# Side-chain swaps in a minibinder for a Varibaculum oxidoreductase

A methionine on a strand of the target lay where the binder's first helix and its lone strand came together, touching both. The target was a Gfo/Idh/MocA family oxidoreductase from Varibaculum, possibly just one domain of it, and the binder was a 66-residue miniprotein.

Target sequence: MLKFGLLGAGRIGHVHAKTLAANPDASLEVVFDIRQEAADELAKKYGGRGVTDEKEIWDNPDIDAVIIGSPTPLHVPHIIAAAKSGKAALCEKPVAMETAKVEELREALKGLDPTVMMGFNRRFDP

Starting binder: MKKKYRIALTLLEVLYFSKLSDEKIEKLFEEARKNPSKETVKELLKIANEKLKKKDGYSIELYFNQ

Backbone model:
Amino acid sequence: MLKFGLLGAGRIGHVHAKTLAANPDASLEVVFDIRQEAADELAKKYGGRGVTDEKEIWDNPDIDAVIIGSPTPLHVPHIIAAAKSGKAALCEKPVAMETAKVEELREALKGLDPTVMMGFNRRFDP
Amino acid sequence: MKKKYRIALTLLEVLYFSKLSDEKIEKLFEEARKNPSKETVKELLKIANEKLKKKDGYSIELYFNQ
């Protein structure tokens, strides 16, 4: 059974946590949000424990993967943190609002072996 | 070795089913979990994208060791 952390307990976090909870091969272990009440509410509903320090996810060797439901400015930092802690990541687009941030991500991932699954809505498709 | 592909399948499944419910593709994921491989991940990614593009114009990309 694969063990997941969730970054962000907002609307997107709830959408993915619901799908994760229905998956027979996955479990939600830790939910991070800066708002303790939001993290606790999501964890109560879908599993795991609510925390307000994201290091509880990064430093937890039992977590295999993360779902990044944080605000867009945090997507690149969170993908990098996942890769550096040896965890896979699921992230909705946009990954970043600026090309400079996309280049920063590419440079930070050099020499790592990340698994990153990204979703693109119709607005960003060619 | 196979854990990497099992993780990729699970991420794809979570993302797909957040957008669309489909019994046929659910069974495909069940079968793929029995023997995860790079080829199985690529096949399911292609099928998932074909279905998501038709419904909603949504697509999924996977980045991992080329």
């Amino acid at each position: 059974m694969l063990k997941f952390g969730l970054l962000g307990a907002g609307r997107i976090g709830h959408v993915h946590a619901k799908t994760l909870a229905a998956n027979p091969d996955a479990s939600l272990e830790v939910v991070f949000d800066i708002r303790q009440e939001a993290a606790d509410e999501l964890a109560k509903k879908y599993g795991g424990r609510g925390v307000t320090d994201e290091k509880e996810i990064w430093d937890n060797p039992d977590i295999d993967a993360v779902i990044i439901g944080s605000p867009t400015p945090l997507h690149v930092p969170h993908i990098i943190a996942a890769a550096k802690s040896g965890k896979a990541a699921l992230c909705e687009k946009p990954v970043a609002m600026e090309t400079a941030k996309v280049e920063e991500l590419r440079e930070a991932l050099k020499g790592l072996d990340p698994t990153v699954m990204m979703g693109f809505n119709r607005r960003f498709d060619p | 070795m196979k854990k990497k592909y099992r993780i990729a399948l699970t991420l794809l499944e979570v993302l797909y089913f957040s957008k669309l419910s489909d019994e046929k593709i659910e069974k495909l994921f069940e079968e793929a979990r029995k023997n995860p491989s790079k080829e199985t991940v690529k096949e399911l990614l292609k099928i998932a994208n074909e279905k998501l593009k038709k419904k909603d114009g949504y697509s999924i990309e996977l980045y991992f060791n080329q």

Every structure and verdict on binding here was predicted by computation, and none was measured.

That methionine, target M117, met binder L11, L12, I60 and L62. The binder's first helix also covered target L2, F4 and L90, while its strand formed backbone hydrogen bonds with target V116, M118 and F120. Each design below was made from, and compared with, the parent sequence, meaning the best binder up to that point. Swaps always name binder positions.

## 1. L62V

On the binder's strand, L62 rested against target M117. With valine there, the design ranked about level with the parent sequence, which stayed in place. Valine still reached M117, suggesting that a shorter hydrophobic side chain sufficed.

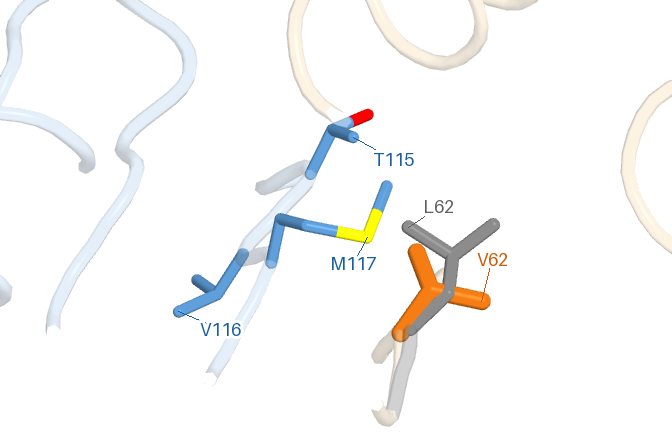
L62V beside target T115, V116 and M117, with the old side chain gray, the new one orange and target residues blue. Only one of the repeated predictions is pictured each time, with dashes for its possible hydrogen bonds; the text follows the consensus of the predictions, so the two can differ.

## 2. V14I+F17W

In the first helix, binder V14 touched target T19, L20 and L90, while binder F17 grazed T19. The ranking hardly moved, and neither swap was kept. Isoleucine additionally reached target F4, but tryptophan still only brushed T19, so the extra bulk apparently offered little.

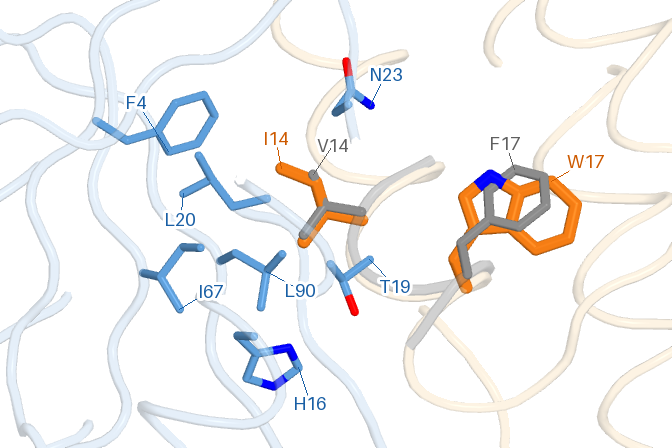
V14I+F17W near target F4, T19, L20 and L90.

## 3. L12K+E13W

Binder L12 lay against target M117, and its helix neighbor E13 hydrogen-bonded to target N23. This design ranked far lower and was dropped. It could not be placed reliably on the target. A charge near hydrophobic surface or a bulky ring at a polar contact might have been responsible.

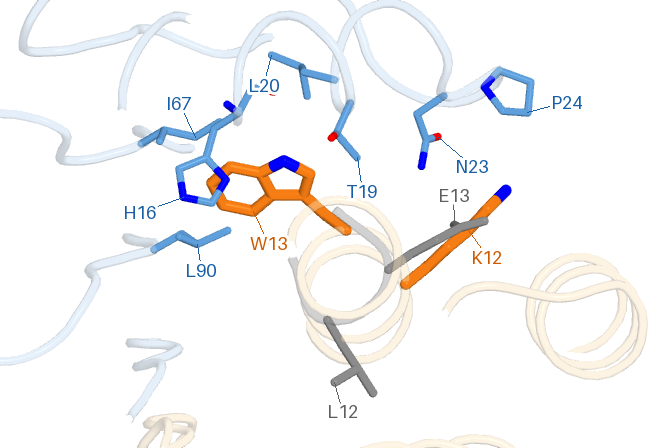
L12K+E13W laid onto the parent sequence's pose, near target T19, N23 and L90.

## 4. D56N+Y63I

D56, in the binder's third helix, had no steady target contact. On the strand, binder Y63 touched target L109 and P114 and shared a backbone hydrogen bond with V116. The pair outperformed the parent sequence in silico and was carried forward.

Isoleucine kept those contacts and added target M118, while binder N56 stayed unengaged. Binder E61 also gained contact with M118, and binder N65 formed a backbone hydrogen bond with target P114. A beta-branched residue may have suited the strand, although neither swap was tested alone.

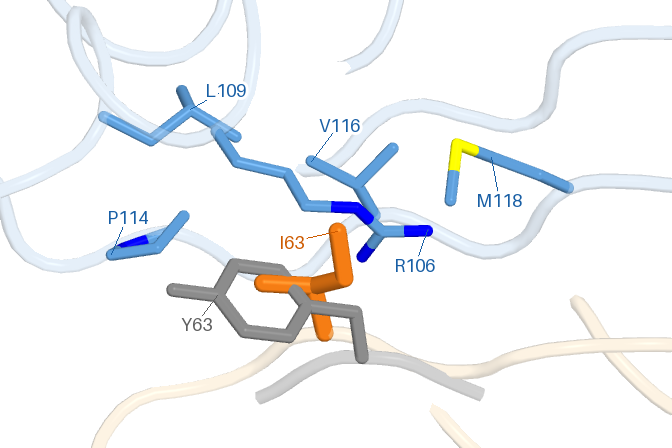
Y63I among target L109, P114, V116 and M118.

## 5. V14K+L15R

Binder helix residues V14 and L15 both met target L90, with V14 also touching target T19 and L20. The design ranked far worse and was discarded. No dependable bound arrangement emerged, plausibly because burying charges against this largely hydrophobic patch would cost them their surrounding water.

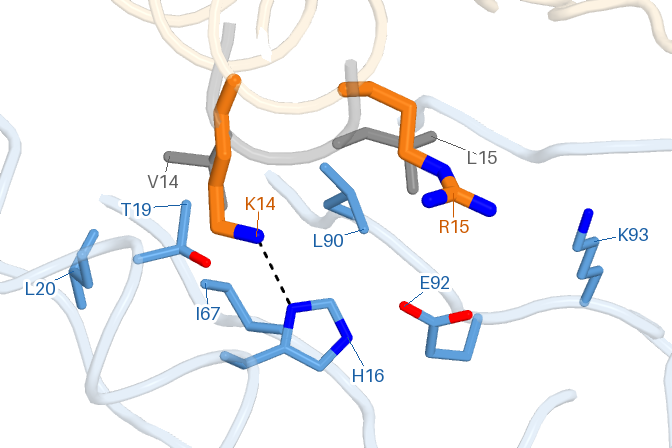
V14K+L15R with target T19, L20, L90 and E92.

## 6. V14S

Binder V14, against target T19, L20 and L90, was now changed alone. Serine made no real difference to the ranking and was not adopted. It only skimmed target H16, T19, I67 and L90, so snug packing here seemed dispensable.

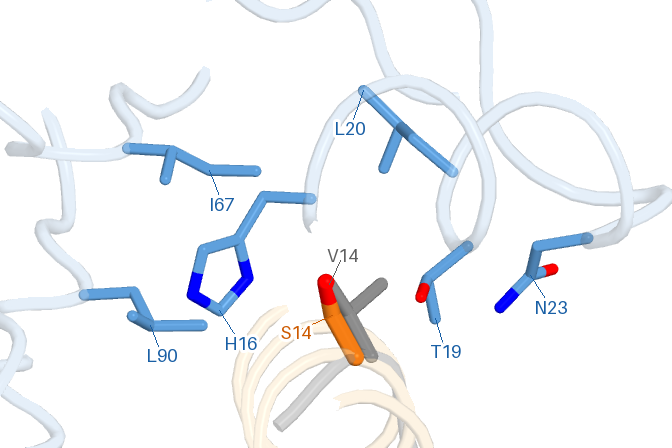
V14S facing target H16, T19, I67 and L90.

## 7. F17W+L62F

Binder F17 lightly touched target T19 from the helix, and binder L62 met target M117 from the strand. The combination underperformed in silico, so the parent sequence stood.

Tryptophan settled against T19 and phenylalanine spread across target T115, V116 and M117, but binder R33, S59 and E61 lost packing with target D25, R122 and M118, respectively. The larger rings may have shifted the binder. F17W had been tolerated in design 2, which cast suspicion on L62F without isolating it.

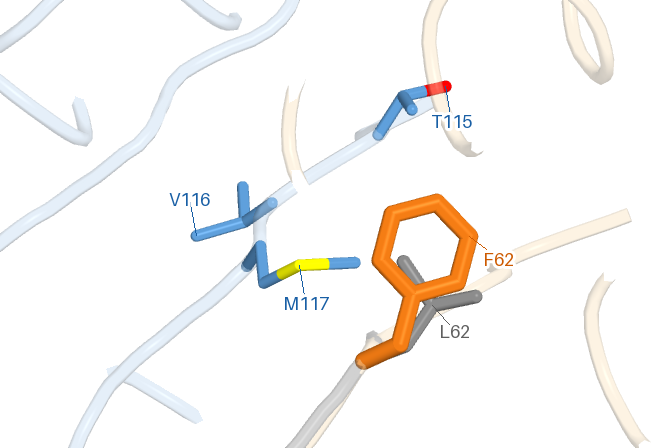
L62F over target T115, V116 and M117.

## 8. E13N

From the first helix, binder E13 hydrogen-bonded to target N23. The swap left the ranking essentially unchanged and was not retained. Asparagine made the same bond, suggesting that this contact needed no charge.

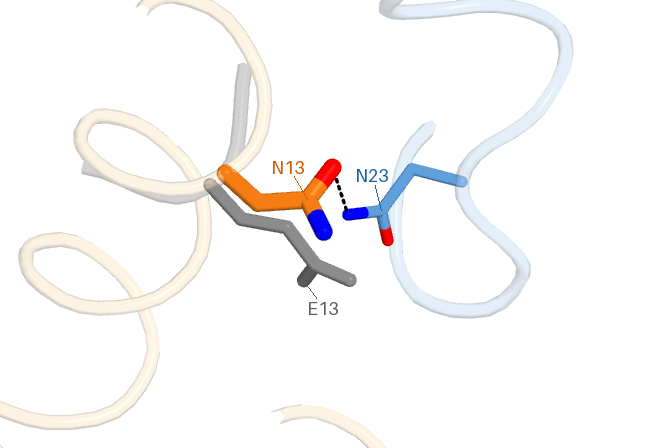
E13N next to target N23.

## 9. S59T+F64Y

Binder strand residue S59 bonded to the backbone of target F120 and touched R122, while F64, in the binder's terminal loop, lay on target T115. The result was a near tie, and the parent sequence remained. Threonine kept the backbone bond but lost R122, and tyrosine stayed on T115, where its hydroxyl brought no evident benefit.

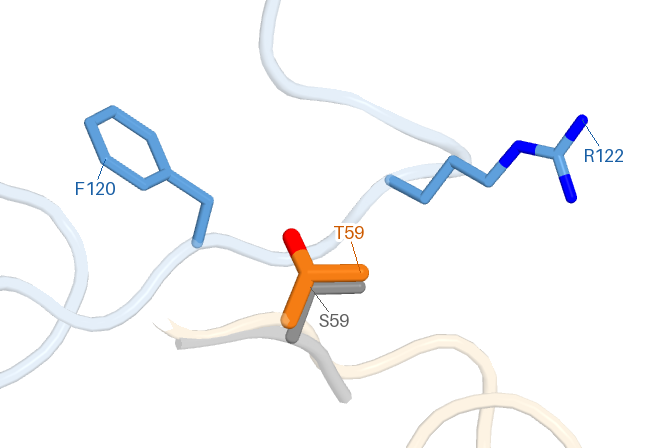
S59T beside target F120 and R122.

## 10. I63W

On the strand, binder I63 contacted target L109, P114 and M118 and paired with the V116 backbone. Tryptophan ranked about the same and was set aside. It reached target L105 and R106 but left P114, and binder E61 lost its salt bridge to R106. Gains and losses may have cancelled.

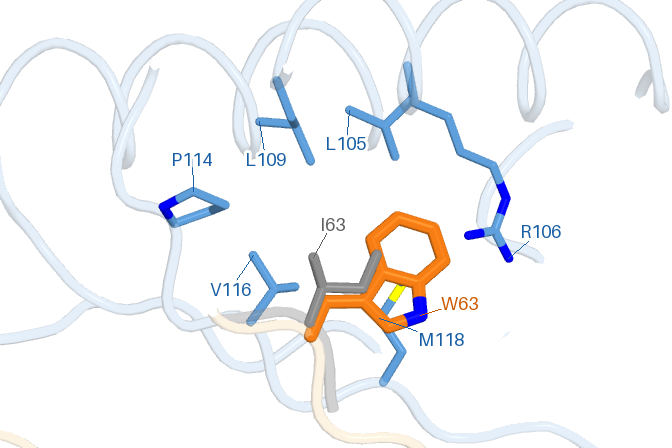
I63W among target L105, R106, L109 and M118.

## 11. F64L

Binder F64 leaned on target T115 just beyond the strand. Leucine ranked higher and entered the parent sequence. It touched the same threonine, so the contacts did not explain the gain. A smaller, nonaromatic side chain perhaps fitted the loop more easily.

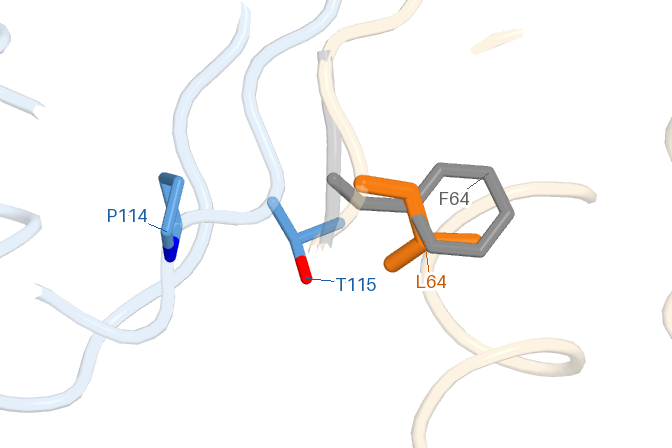
F64L near target P114 and T115.

## 12. L12W+Y58F

Binder L12 touched target M117 from the helix. At the start of the strand, binder Y58 hydrogen-bonded to target E92 and lay against K93 and G119. The design underperformed in silico by a wide margin and was abandoned.

Tryptophan still met M117, while phenylalanine lost E92 and K93 and sat against target G119, F120 and N121. Crowding at binder position 12, the missing hydroxyl or their combination could have mattered, but this design could not separate them.

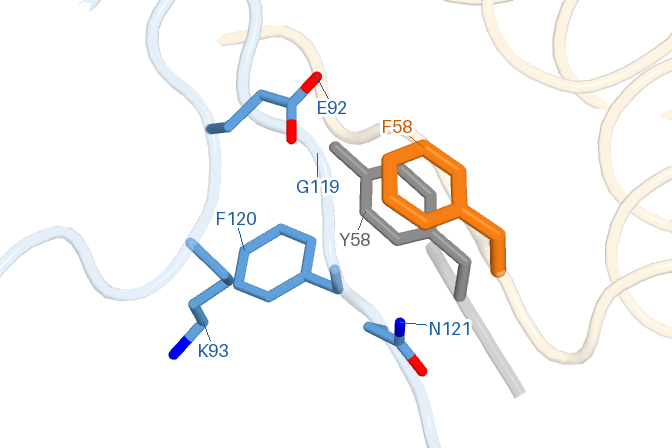
Y58F with target E92, K93, G119, F120 and N121.

## 13. L11M+N56K

In the first helix, binder L11 nestled among target F4, L90 and M117, whereas binder N56 had no lasting partner on the target. Together the swaps ranked better, and both joined the parent sequence.

Methionine kept leucine's contacts and extended to target A88 and A89, while lysine remained unengaged. The flexible methionine may have filled this hydrophobic hollow more fully, though a contribution from the lysine could not be excluded.

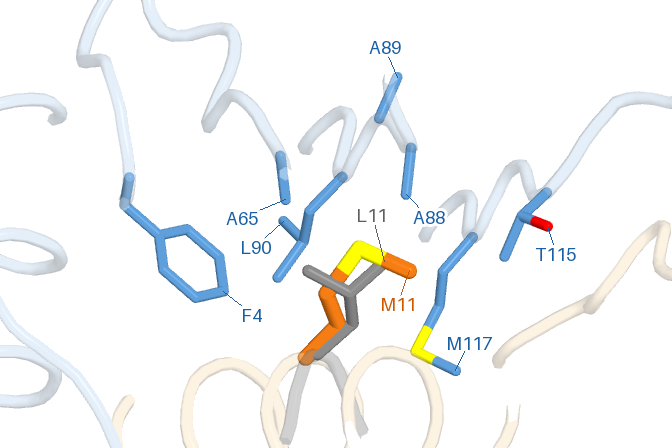
L11M among target F4, A88, A89, L90 and M117.

## 14. K3Q+N65V

Early in the first helix, binder K3 touched target L2 and formed a salt bridge with target D64. Binder loop residue N65 grazed target D113 and P114. The design ranked alongside the parent sequence without replacing it.

Glutamine lost the bridge, but valine rested on P114 and binder K4 gained a salt bridge to D113, possibly in compensation.

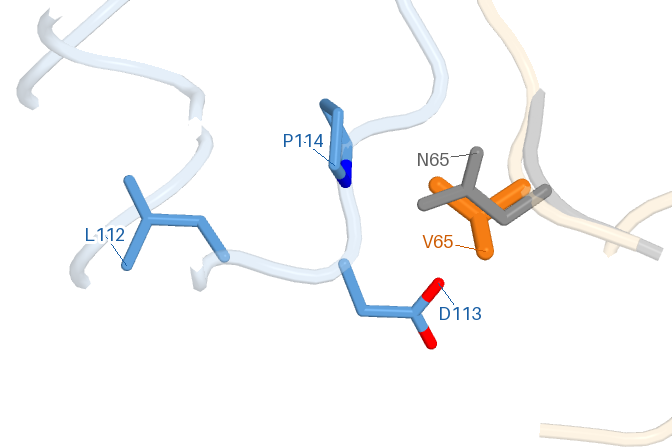
N65V beside target L112, D113 and P114.

## 15. A8M+R33K

Binder A8, in the first helix, only brushed target M117, and binder R33, in the second, touched target P24. This pair ranked lower and was not kept.

Methionine reached target T115, and lysine formed a salt bridge with target D25. However, binder R6 lost its own bridge to D25, and binder Y58 and E61 lost packing with target K93 and M118, respectively. The new contacts may have displaced more useful ones.

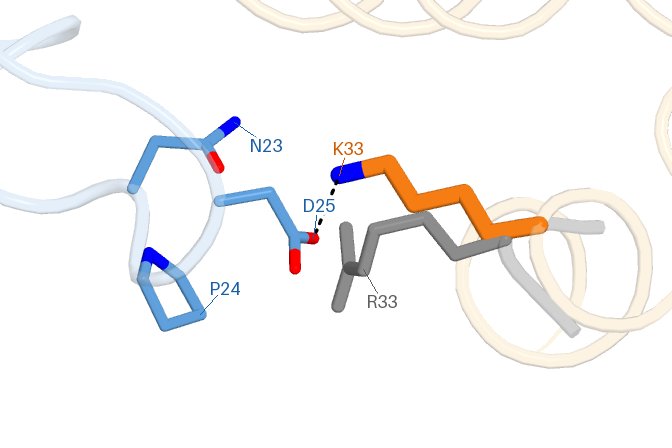
R33K near target N23, P24 and D25.

## 16. S59E

Binder S59 paired with target F120 through the strand backbone. Glutamate ranked no better or worse to speak of, so serine stayed. The swap preserved that bond and added packing and a salt bridge with target R122. Surface ion pairs compete with water, which might explain the lack of benefit.

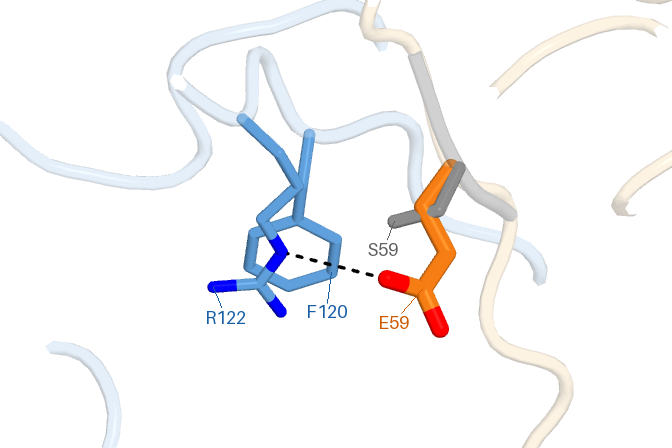
S59E alongside target F120 and R122.

## 17. Y58Q

Binder Y58 hydrogen-bonded to target E92 and touched K93, G119 and F120. The ranking held about steady, and the parent sequence was retained. Glutamine kept only the K93 contact, so neither the ring nor the E92 bond appeared essential. That made L12W the likelier, though unproven, problem in design 12.

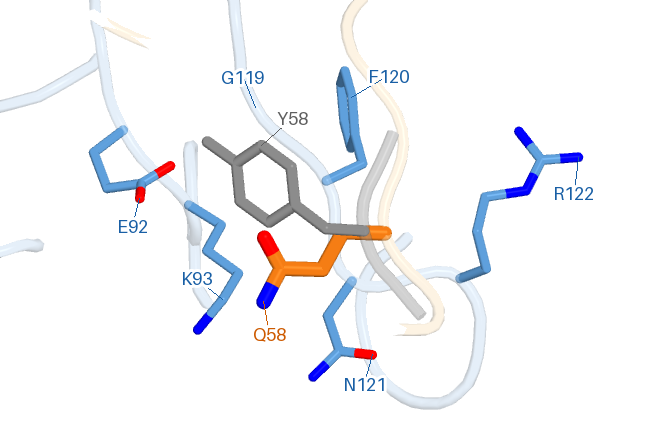
Y58Q with target E92, K93, G119 and F120.

## The resulting binder

The best overall was design 13, carrying L11M+D56K+Y63I+F64L relative to the start. It ranked far higher than the starting binder, and its interface was predicted with confidence.

Final binder: MKKKYRIALTMLEVLYFSKLSDEKIEKLFEEARKNPSKETVKELLKIANEKLKKKKGYSIELILNQ

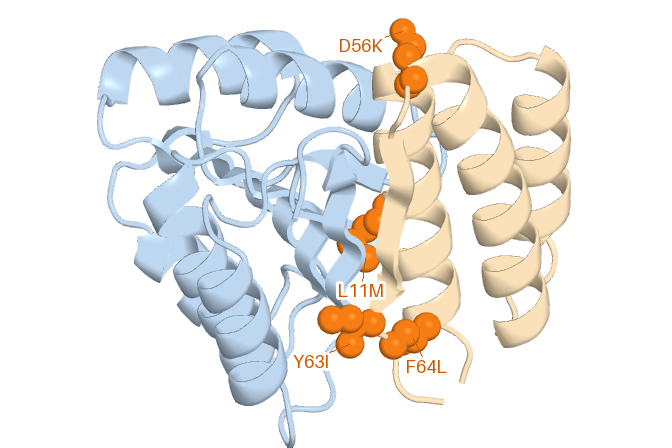
The whole final complex, with the target pale blue, the binder pale orange and side chains that differ from the start as orange spheres.

## What the target wanted from a binder

The predictions favored a helix laying hydrophobic side chains, at binder positions 7, 11, 12, 14 and 15, over target L2, F4, L90 and M117, beside a strand whose positions 59, 61 and 63 paired with the target's backbone. The preferred binder had methionine at 11 and isoleucine at 63, each introduced with a swap at 56, and leucine at 64, the only swap to help on its own.

Elsewhere on the binder, the predictions accepted leucine or valine at 62, a hydrogen-bonding side chain at 13, small or medium uncharged residues at 14, and several polar ones at 59. They disfavored paired swaps that put positive charges at 14 and 15, lysine or tryptophan at 12, or phenylalanine at 62, as well as A8M+R33K. Overall, they favored moderately sized hydrophobic side chains at the heart of the interface over added bulk or charge.